# Side-chain substitutions in a nanobody designed against RimM

The target is ribosome maturation factor RimM from Rhodococcus jostii.

Target sequence: MELVVGRVAKSHGIKGEIVVEVRTDEPEDRFAVGAVLRGHKPREQTVSTYTVEAARDHSGRLLLRLEGVSDRTAADALRGTLFVIDSAELEPSDDPDEFYDHELEGLSVRLADGTEVGTVIEVLHSAAGELLSIRRAGDQSGELLVPFVAAIVTSVSVADGVALIDPPEGLLDPDFGESADGK

Starting nanobody, numbered sequentially along the chain: AVQLQASGGGFVQPGGSLRLSCAASGFTDDIYYMNWFRQAPGKEREFVSEIDSDGIDTYYADSVKGRFTISRDNSKNTVYLQMNSLRAEDTATYYCAKIEYFGLPGLGKAYWGQGTQVTVSS

Co-folded model of the target and the binder:
Amino acid sequence: MELVVGRVAKSHGIKGEIVVEVRTDEPEDRFAVGAVLRGHKPREQTVSTYTVEAARDHSGRLLLRLEGVSDRTAADALRGTLFVIDSAELEPSDDPDEFYDHELEGLSVRLADGTEVGTVIEVLHSAAGELLSIRRAGDQSGELLVPFVAAIVTSVSVADGVALIDPPEGLLDPDFGESADGK
Amino acid sequence: AVQLQASGGGFVQPGGSLRLSCAASGFTDDIYYMNWFRQAPGKEREFVSEIDSDGIDTYYADSVKGRFTISRDNSKNTVYLQMNSLRAEDTATYYCAKIEYFGLPGLGKAYWGQGTQVTVSS
Repeated sequence: MELVVGRVAKSHGIKGEIVVEVRTDEPEDRFAVGAVLRGHKPREQTVSTYTVEAARDHSGRLLLRLEGVSDRTAADALRGTLFVIDSAELEPSDDPDEFYDHELEGLSVRLADGTEVGTVIEVLHSAAGELLSIRRAGDQSGELLVPFVAAIVTSVSVADGVALIDPPEGLLDPDFGESADGK
Repeated sequence: AVQLQASGGGFVQPGGSLRLSCAASGFTDDIYYMNWFRQAPGKEREFVSEIDSDGIDTYYADSVKGRFTISRDNSKNTVYLQMNSLRAEDTATYYCAKIEYFGLPGLGKAYWGQGTQVTVSS
């Protein structure tokens, strides 16, 4: 079965970079420099391959440079391209429906090492599933969104009032999102 | 700082239409998504619609698909939600949000505006 691991959202700049909307919990592996990506446009069956020349994080977004895509016109032509893999490469999902929303609200969110992240203040319901909205300890700028999936939320103890998360590197960076001074 | 101002709510009869607006400012980056969520009394806040920064990709909750249309005018940094064929169950406070995703869909940071009330009643 074919699964989407990313989508080209738009071009960035004039040197052929593309902004990739990531659909995988392993973007460092899937989009590493030298990786060969399989991709096609929606409703098209021809699959092309693309080799990653460069990858960088820009405020929590994945920017890629692909071989042969060196200007804005070439990058714009890739808009809407779906990057795909065989589903046999994915881990099995856990059943996420063990908890009521009210049981999740108020949980202390921590990393596995005990570092406090914040408090769940709301559970949002979307087509992609349930999202935990988290108010960070000591930071009132926006709210973190964390999908309630096993890859990210590694344990929940309603009895202890704690949820553990394993977020991608950089999510908790103070610079993620708007700058520290709001500019 | 990110600032979001939602407006356009009101009282309307079933089958009627409203257009919500969300004016946004304080953006330092053009890589983001604008969202509408809603919250009915006694219910959790739920996703309604999302539009990417260029206005090309749009997403809708199943409950509003075909009736609501999200759009944007980047010259005014404003996102719209056209709500047609309104029903009593659409009664809620509607919130706009700027969402900056990090890696996975739904993983990131959200900035919320104040809500605007929509009431659908005969």

All structures here are computed, and every effect on binding is estimated from them rather than measured.

## Variant 1

Aspartate in place of Glu100 and arginine in place of Leu107, both in the nanobody's CDR3 loop, are predicted to impair binding severely. In the starting design, Glu100 lies against target Gly177, and Leu107 sits among target Val146, Pro147, Pro168 and Leu171. The variant has no reliable pose. A charge probably suits that nonpolar patch poorly, but the two effects cannot be separated. The starting design remains the baseline.

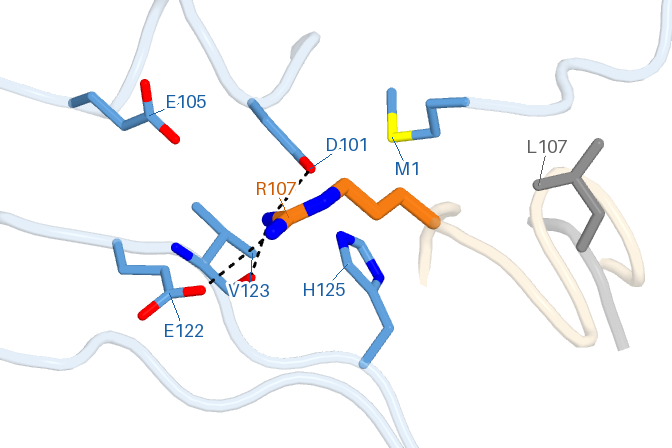
Arginine (new, orange) in place of Leu107 (old, gray), with target residues (blue) including Asp101, Glu105 and Glu122, and the old binder overlaid on the new pose. Each close-up shows one of several predicted models, with close polar atoms joined by dashes; the text follows the consensus of the predictions, so the two can differ.

## Variant 2

With valine in place of Ala110 in CDR3, predicted binding is improved. Both residues make a backbone hydrogen bond with target Glu143 and touch target Leu145, but valine also packs against Glu143. Its branched side chain favors an extended backbone, which may suit pairing with this target strand. Although a few framework contacts are lost, this variant becomes the baseline.

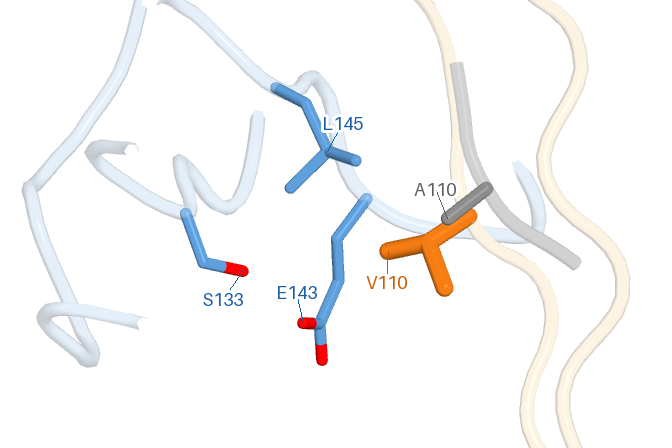
Valine in place of Ala110, beside target Ser133, Glu143 and Leu145.

## Variant 3

Leucine in place of Phe102 and serine in place of Leu104, both in CDR3, give higher predicted affinity. Leu102 keeps contact with target Gly170, Leu171 and Phe176 while letting go of Pro168 and Glu169. Position 104 trades packing against target Pro27 and Pro168 for a backbone hydrogen bond with Val22 and contact with Arg23. This comparison cannot divide the credit, and both substitutions are carried forward.

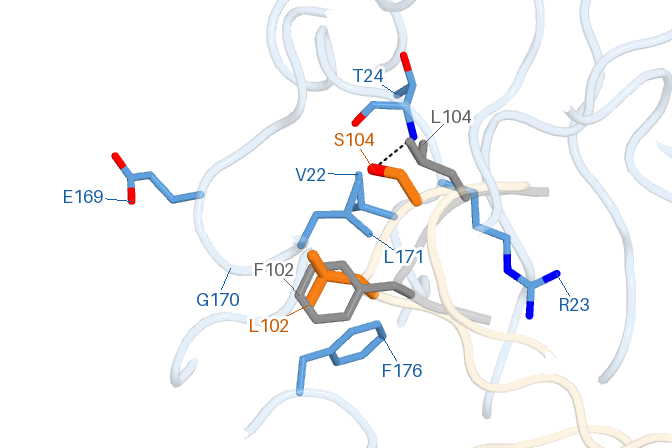
Leucine in place of Phe102 and serine in place of Leu104, with target Val22, Arg23, Leu171 and Phe176.

## Variant 4

Tyrosine in place of Glu100 leaves predicted binding essentially unchanged. The ring keeps the contact with target Gly177 and adds packing and a hydrogen bond with Glu178. However, the pose shifts, and binder Phe37 and Ser104 lose contacts, so gains and losses may cancel. The baseline keeps glutamate.

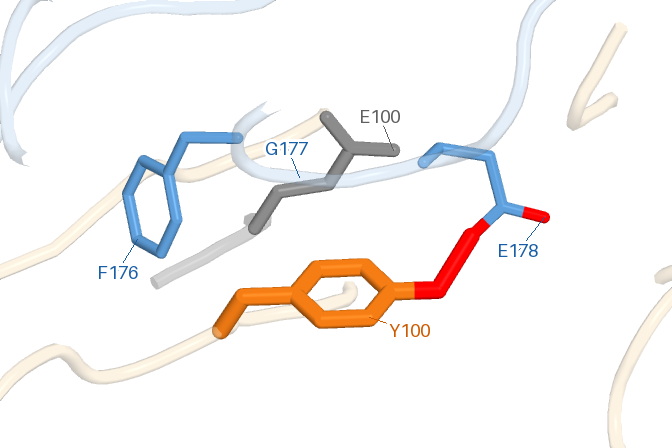
Tyrosine in place of Glu100, near target Phe176, Gly177 and Glu178.

## Variant 5

With alanine back in place of Val110, predicted affinity is much lower. The backbone hydrogen bond to target Glu143 survives, but the packing against that residue goes. The pose also shifts, separating binder Ser104 and Pro105 from target Arg23. Together with variant 2, this suggests that valine's extra bulk helps seat the loop on the strand. Val110 stays.

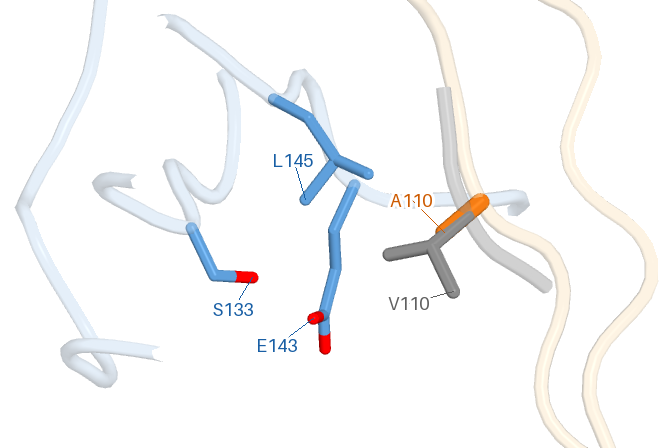
Alanine in place of Val110, beside target Ser133, Glu143 and Leu145.

## Variant 6

Restoring leucine in place of Ser104 is predicted to impair binding. Serine's contacts with target Val22 and Arg23 give way to packing against Glu2, Leu90 and Ile152, in a shifted pose where binder Phe37 leaves target Leu124. This isolates one half of variant 3 and supports serine, which is retained. Accommodating the larger side chain may cost more than its new contacts return.

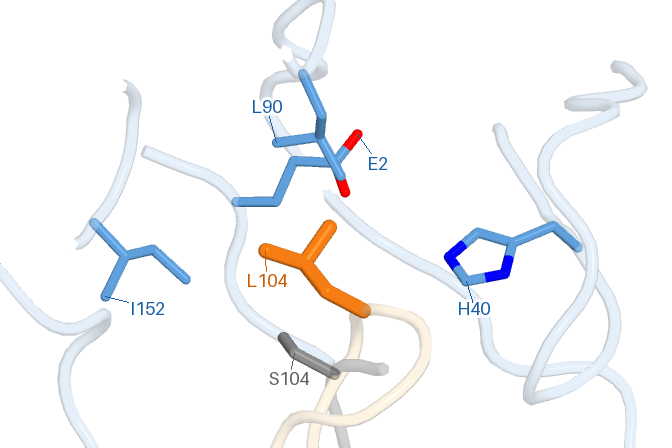
Leucine in place of Ser104, with target Glu2, Leu90 and Ile152, and the old binder overlaid on the new pose.

## Variant 7

With isoleucine in place of Leu102, predicted binding is reduced. Isoleucine still reaches target Leu171 and Phe176 but misses Gly170, and nearby binder Ser104 loses its contacts. The two side chains are equal in size and similarly nonpolar, so shape is the likely cause: isoleucine branches closer to the backbone. Leucine remains in the baseline.

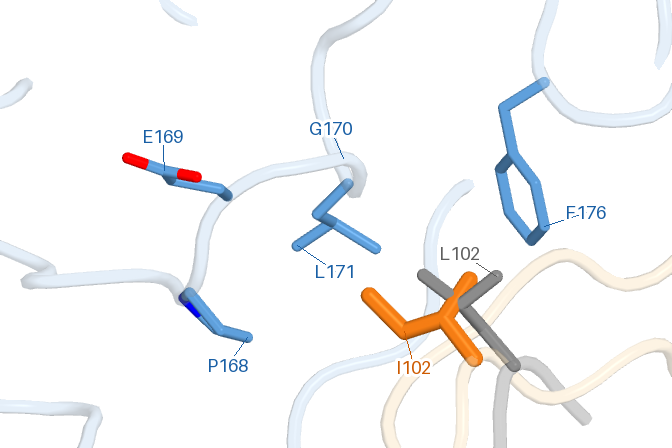
Isoleucine in place of Leu102, near target Gly170, Leu171 and Phe176.

## Variant 8

Glutamine in place of Gly103 in CDR3 lowers predicted affinity sharply. The glycine only grazes target Glu21 and Val22, and the variant cannot be placed with confidence, so contacts do not explain the loss. Glycine permits backbone angles that other residues resist, and the loop may need that freedom here. Gly103 is kept.

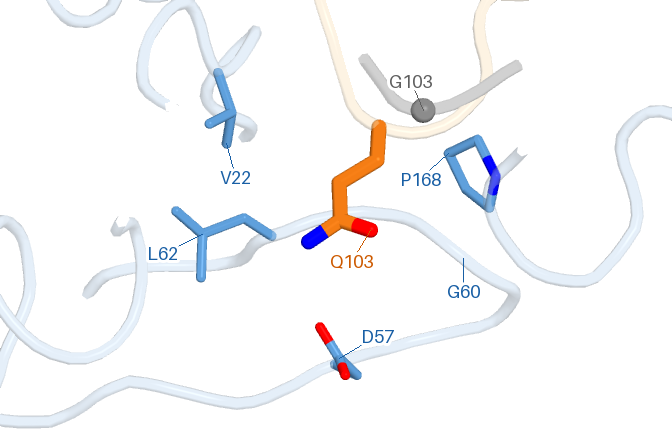
Glutamine in place of Gly103, with target Val22, Asp57, Leu62 and Pro168.

## Variant 9

Valine in place of Gly106, also in CDR3, is predicted to impair binding greatly. In the baseline, this glycine forms a backbone hydrogen bond with target Val146, whereas the variant yields no trustworthy pose. A branched side chain may obstruct the close approach of the two backbones or distort the loop. The substitution is dropped.

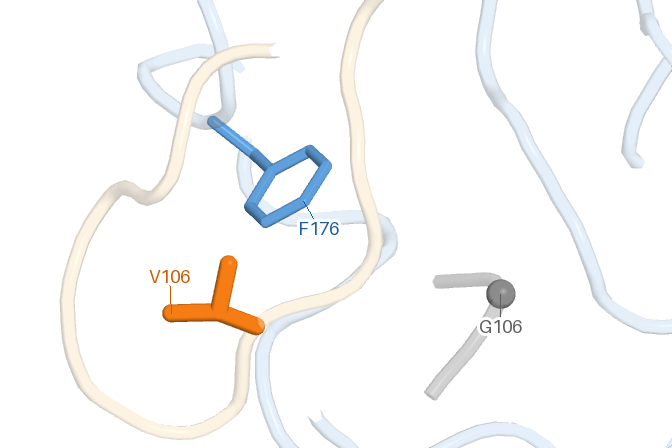
Valine in place of Gly106, with target Phe176 and the old binder overlaid on the new pose.

## Variant 10

With isoleucine in place of Lys109 in CDR3, predicted binding is slightly improved. Lysine donates a hydrogen bond to the backbone of target Ser141 but lies near the like charge of Arg136. Isoleucine gives up that bond, keeps contact with target Gly142 and Phe176, and adds Leu144. Less repulsion and more nonpolar packing plausibly account for the gain.

This variant becomes the baseline. Binder Ser104 loses its hydrogen bond to target Val22 here, so that bond appears dispensable.

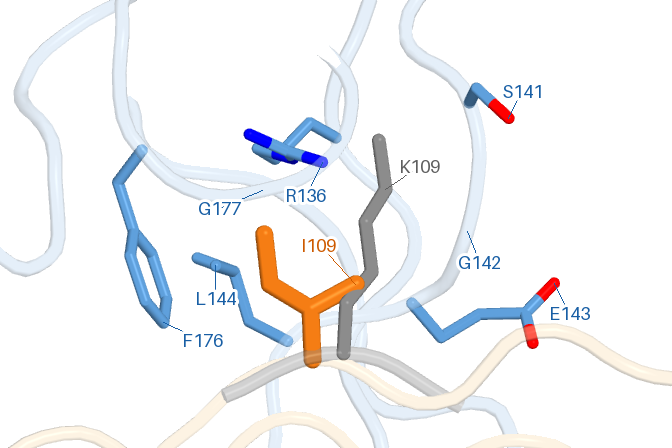
Isoleucine in place of Lys109, among target Arg136, Ser141, Gly142, Leu144 and Phe176.

## Variant 11

Proline in place of Glu100 makes predicted affinity far lower. Glutamate has only glancing contact with target Phe176, Gly177 and Glu178 in this baseline, yet the variant has no dependable pose. Proline restricts the backbone and lacks an amide hydrogen, so a disturbed CDR3 shape is a likelier cause than lost contacts. The baseline stands.

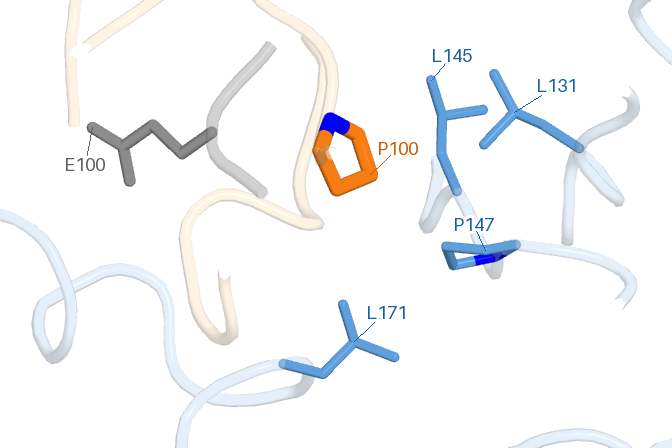
Proline in place of Glu100, with target Leu131, Leu145, Pro147 and Leu171, and the old binder overlaid on the new pose.

## Variant 12

With phenylalanine in place of Leu102 and alanine in place of Val110, both returns to the starting residues, predicted binding is reduced. Phe102 adds contact with target Pro168, while Ala110 loses the packing against target Glu143. The pose moves, and binder Leu107 parts from target Leu171. The loss agrees with variant 5, but phenylalanine's own effect is unresolved. Neither substitution is adopted.

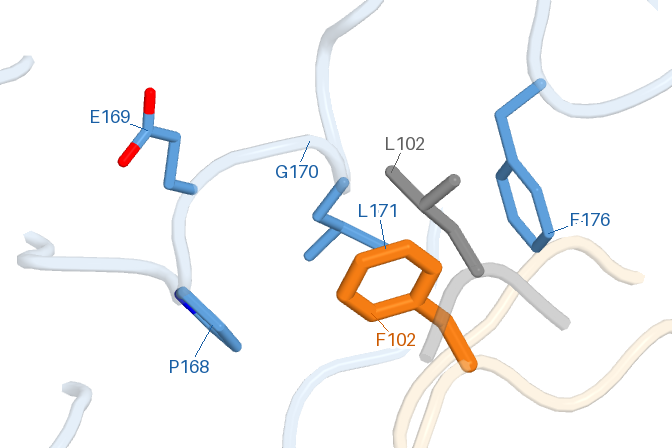
Phenylalanine in place of Leu102, near target Pro168, Gly170, Leu171 and Phe176.

## Variant 13

Leucine in place of Ser104, now in the baseline containing Ile109, again gives lower predicted affinity. Serine merely brushes target Arg23, whereas leucine reaches target Glu2, Ala88, Leu90, Ile152 and Pro168. As in variant 6, the pose shifts and binder Phe37 loses target Leu124. More contacts at one residue need not mean a better interface overall. Serine stays.

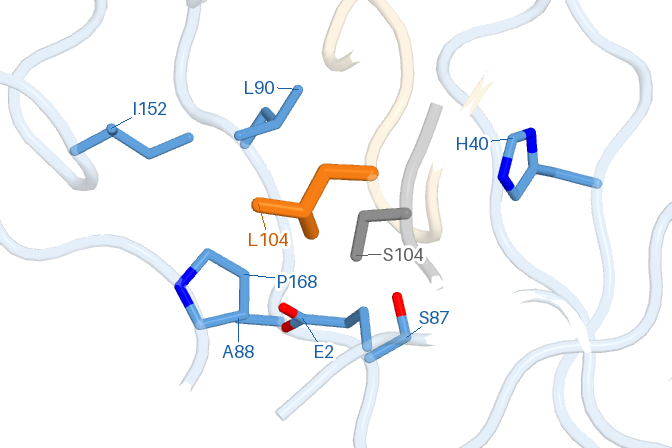
Leucine in place of Ser104, among target Glu2, Ala88, Leu90, Ile152 and Pro168.

## Variant 14

With glutamine in place of Glu100, predicted binding is about the same. Glutamate's contact with the target is already marginal, and glutamine makes none that persists. In the shifted pose, binder Asp30 gains a salt bridge to target Arg61 while binder Leu102 loses some packing. As with tyrosine, removing the charge seems to matter little. Glu100 is retained.

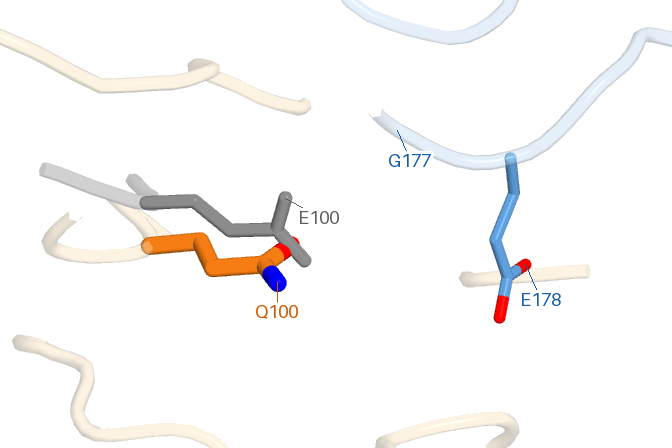
Glutamine in place of Glu100, near target Gly177 and Glu178.

## Variant 15

Phenylalanine in place of Leu107 is predicted to improve binding. The ring preserves leucine's contacts with target Val146, Pro147, Pro168 and Leu171 and extends to Ile152 and Pro167. Aromatic rings pack well against proline and aliphatic side chains, so phenylalanine probably fills this hydrophobic patch more completely. The pose adjusts, costing binder Leu102 and Tyr111 some contacts, and the variant becomes the baseline.

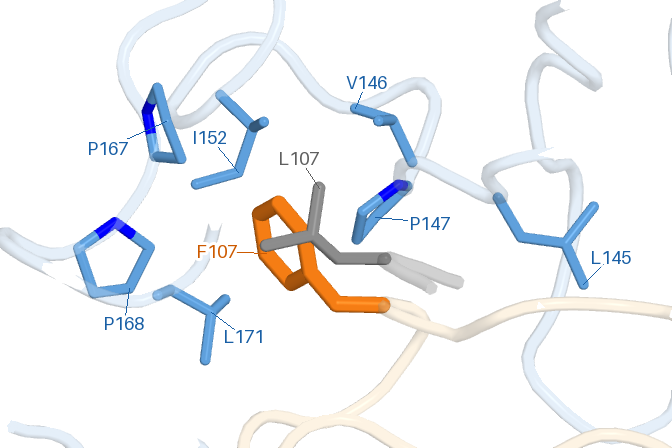
Phenylalanine in place of Leu107, with target Val146, Pro147, Ile152, Pro167, Pro168 and Leu171, and the old binder overlaid on the new pose.

## Variant 16

Phenylalanine in place of Gly108 and threonine in place of Val110 greatly reduce predicted binding. In the baseline, these CDR3 positions make backbone hydrogen bonds with target Leu145 and Glu143, respectively. No credible pose emerges for the variant. A bulky ring could disrupt the strand pairing, and threonine puts a hydroxyl where valine has a methyl group, but neither can be blamed alone. Both are discarded.

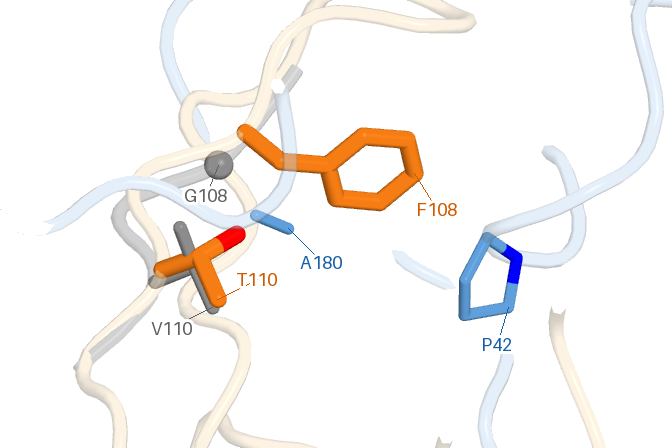
Phenylalanine in place of Gly108 and threonine in place of Val110, with target Pro42 and Ala180, and the old binder overlaid on the new pose.

## Variant 17

With lysine back in place of Ile109, predicted affinity is much lower. Lysine forms a salt bridge with target Asp139 and a hydrogen bond with Ser141, but gives up Leu144. The pose shifts, and binder Ile99 loses target Leu145. The polar gains apparently fail to replace nonpolar packing along the strand. This loss exceeds the slight gain in variant 10, suggesting that the effect depends on the rest of the loop. Isoleucine is kept.

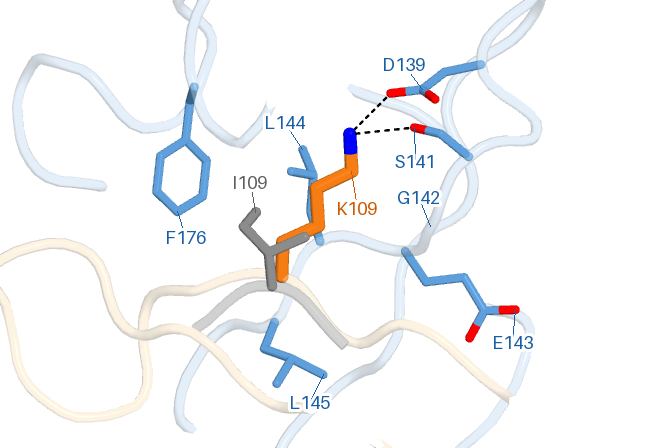
Lysine in place of Ile109, with target Asp139, Ser141, Gly142 and Leu144, and the old binder overlaid on the new pose.

## Variant 18

Asparagine in place of Gly108 is predicted to impair binding strongly. The backbone hydrogen bond with target Leu145 remains, but the nanobody adopts a different pose. In keeping with variant 16, the baseline arrangement may leave no room for a side chain here. Gly108 stays.

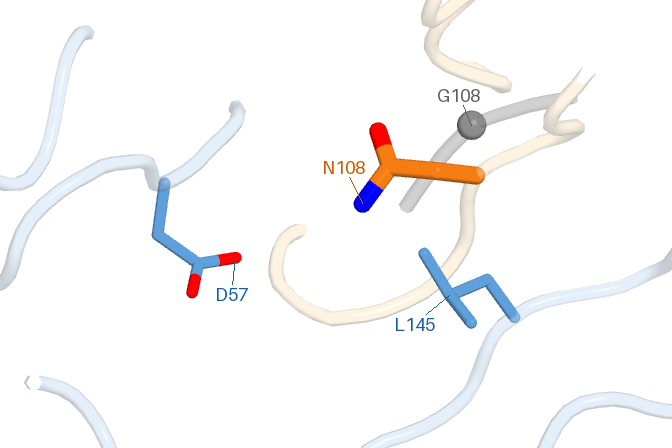
Asparagine in place of Gly108, with target Asp57 and Leu145, and the old binder overlaid on the new pose.

## The resulting design

The best design is variant 15, whose predicted affinity is far higher than that of the starting nanobody and whose interface is modelled with confidence. It carries leucine in place of Phe102, serine in place of Leu104, phenylalanine in place of Leu107, isoleucine in place of Lys109 and valine in place of Ala110.

Final sequence: AVQLQASGGGFVQPGGSLRLSCAASGFTDDIYYMNWFRQAPGKEREFVSEIDSDGIDTYYADSVKGRFTISRDNSKNTVYLQMNSLRAEDTATYYCAKIEYLGSPGFGIVYWGQGTQVTVSS

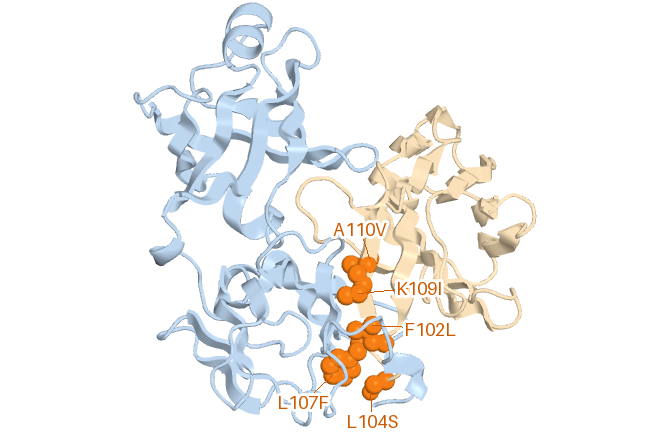
The final complex, with the target in pale blue, the binder in pale orange and the side chains that differ from the start as orange spheres.

## What RimM wants from a binder

The predictions favor a CDR3 that pairs with the target strand from Glu143 to Val146 and surrounds it with nonpolar side chains. Binder position 107 does best with phenylalanine, which spans the patch formed by target Val146, Pro147, Ile152, Pro167, Pro168 and Leu171. Position 108 favors glycine, its backbone bonded to target Leu145. Position 109 prefers isoleucine against target Leu144, and position 110 prefers valine against target Glu143 and Leu145.

Earlier in the loop, the models favor leucine over isoleucine at 102, serine over leucine at 104, and glycine at 103 and 106. Position 100 accepts glutamate, glutamine or tyrosine about equally. In the final model, binder framework residues Phe37 and Trp112 rest on target Leu124, and binder Arg45 forms a salt bridge with target Glu122, although no variant tests these positions.

The predictions argue against replacing the glycines at 103, 106 and 108, and against proline at 100, leucine at 104, lysine at 109 or alanine at 110. A charge at 107 is also suspect, though it appears only alongside another substitution. Added contacts are best judged across the whole interface, because a local gain often comes with a shifted pose and losses elsewhere.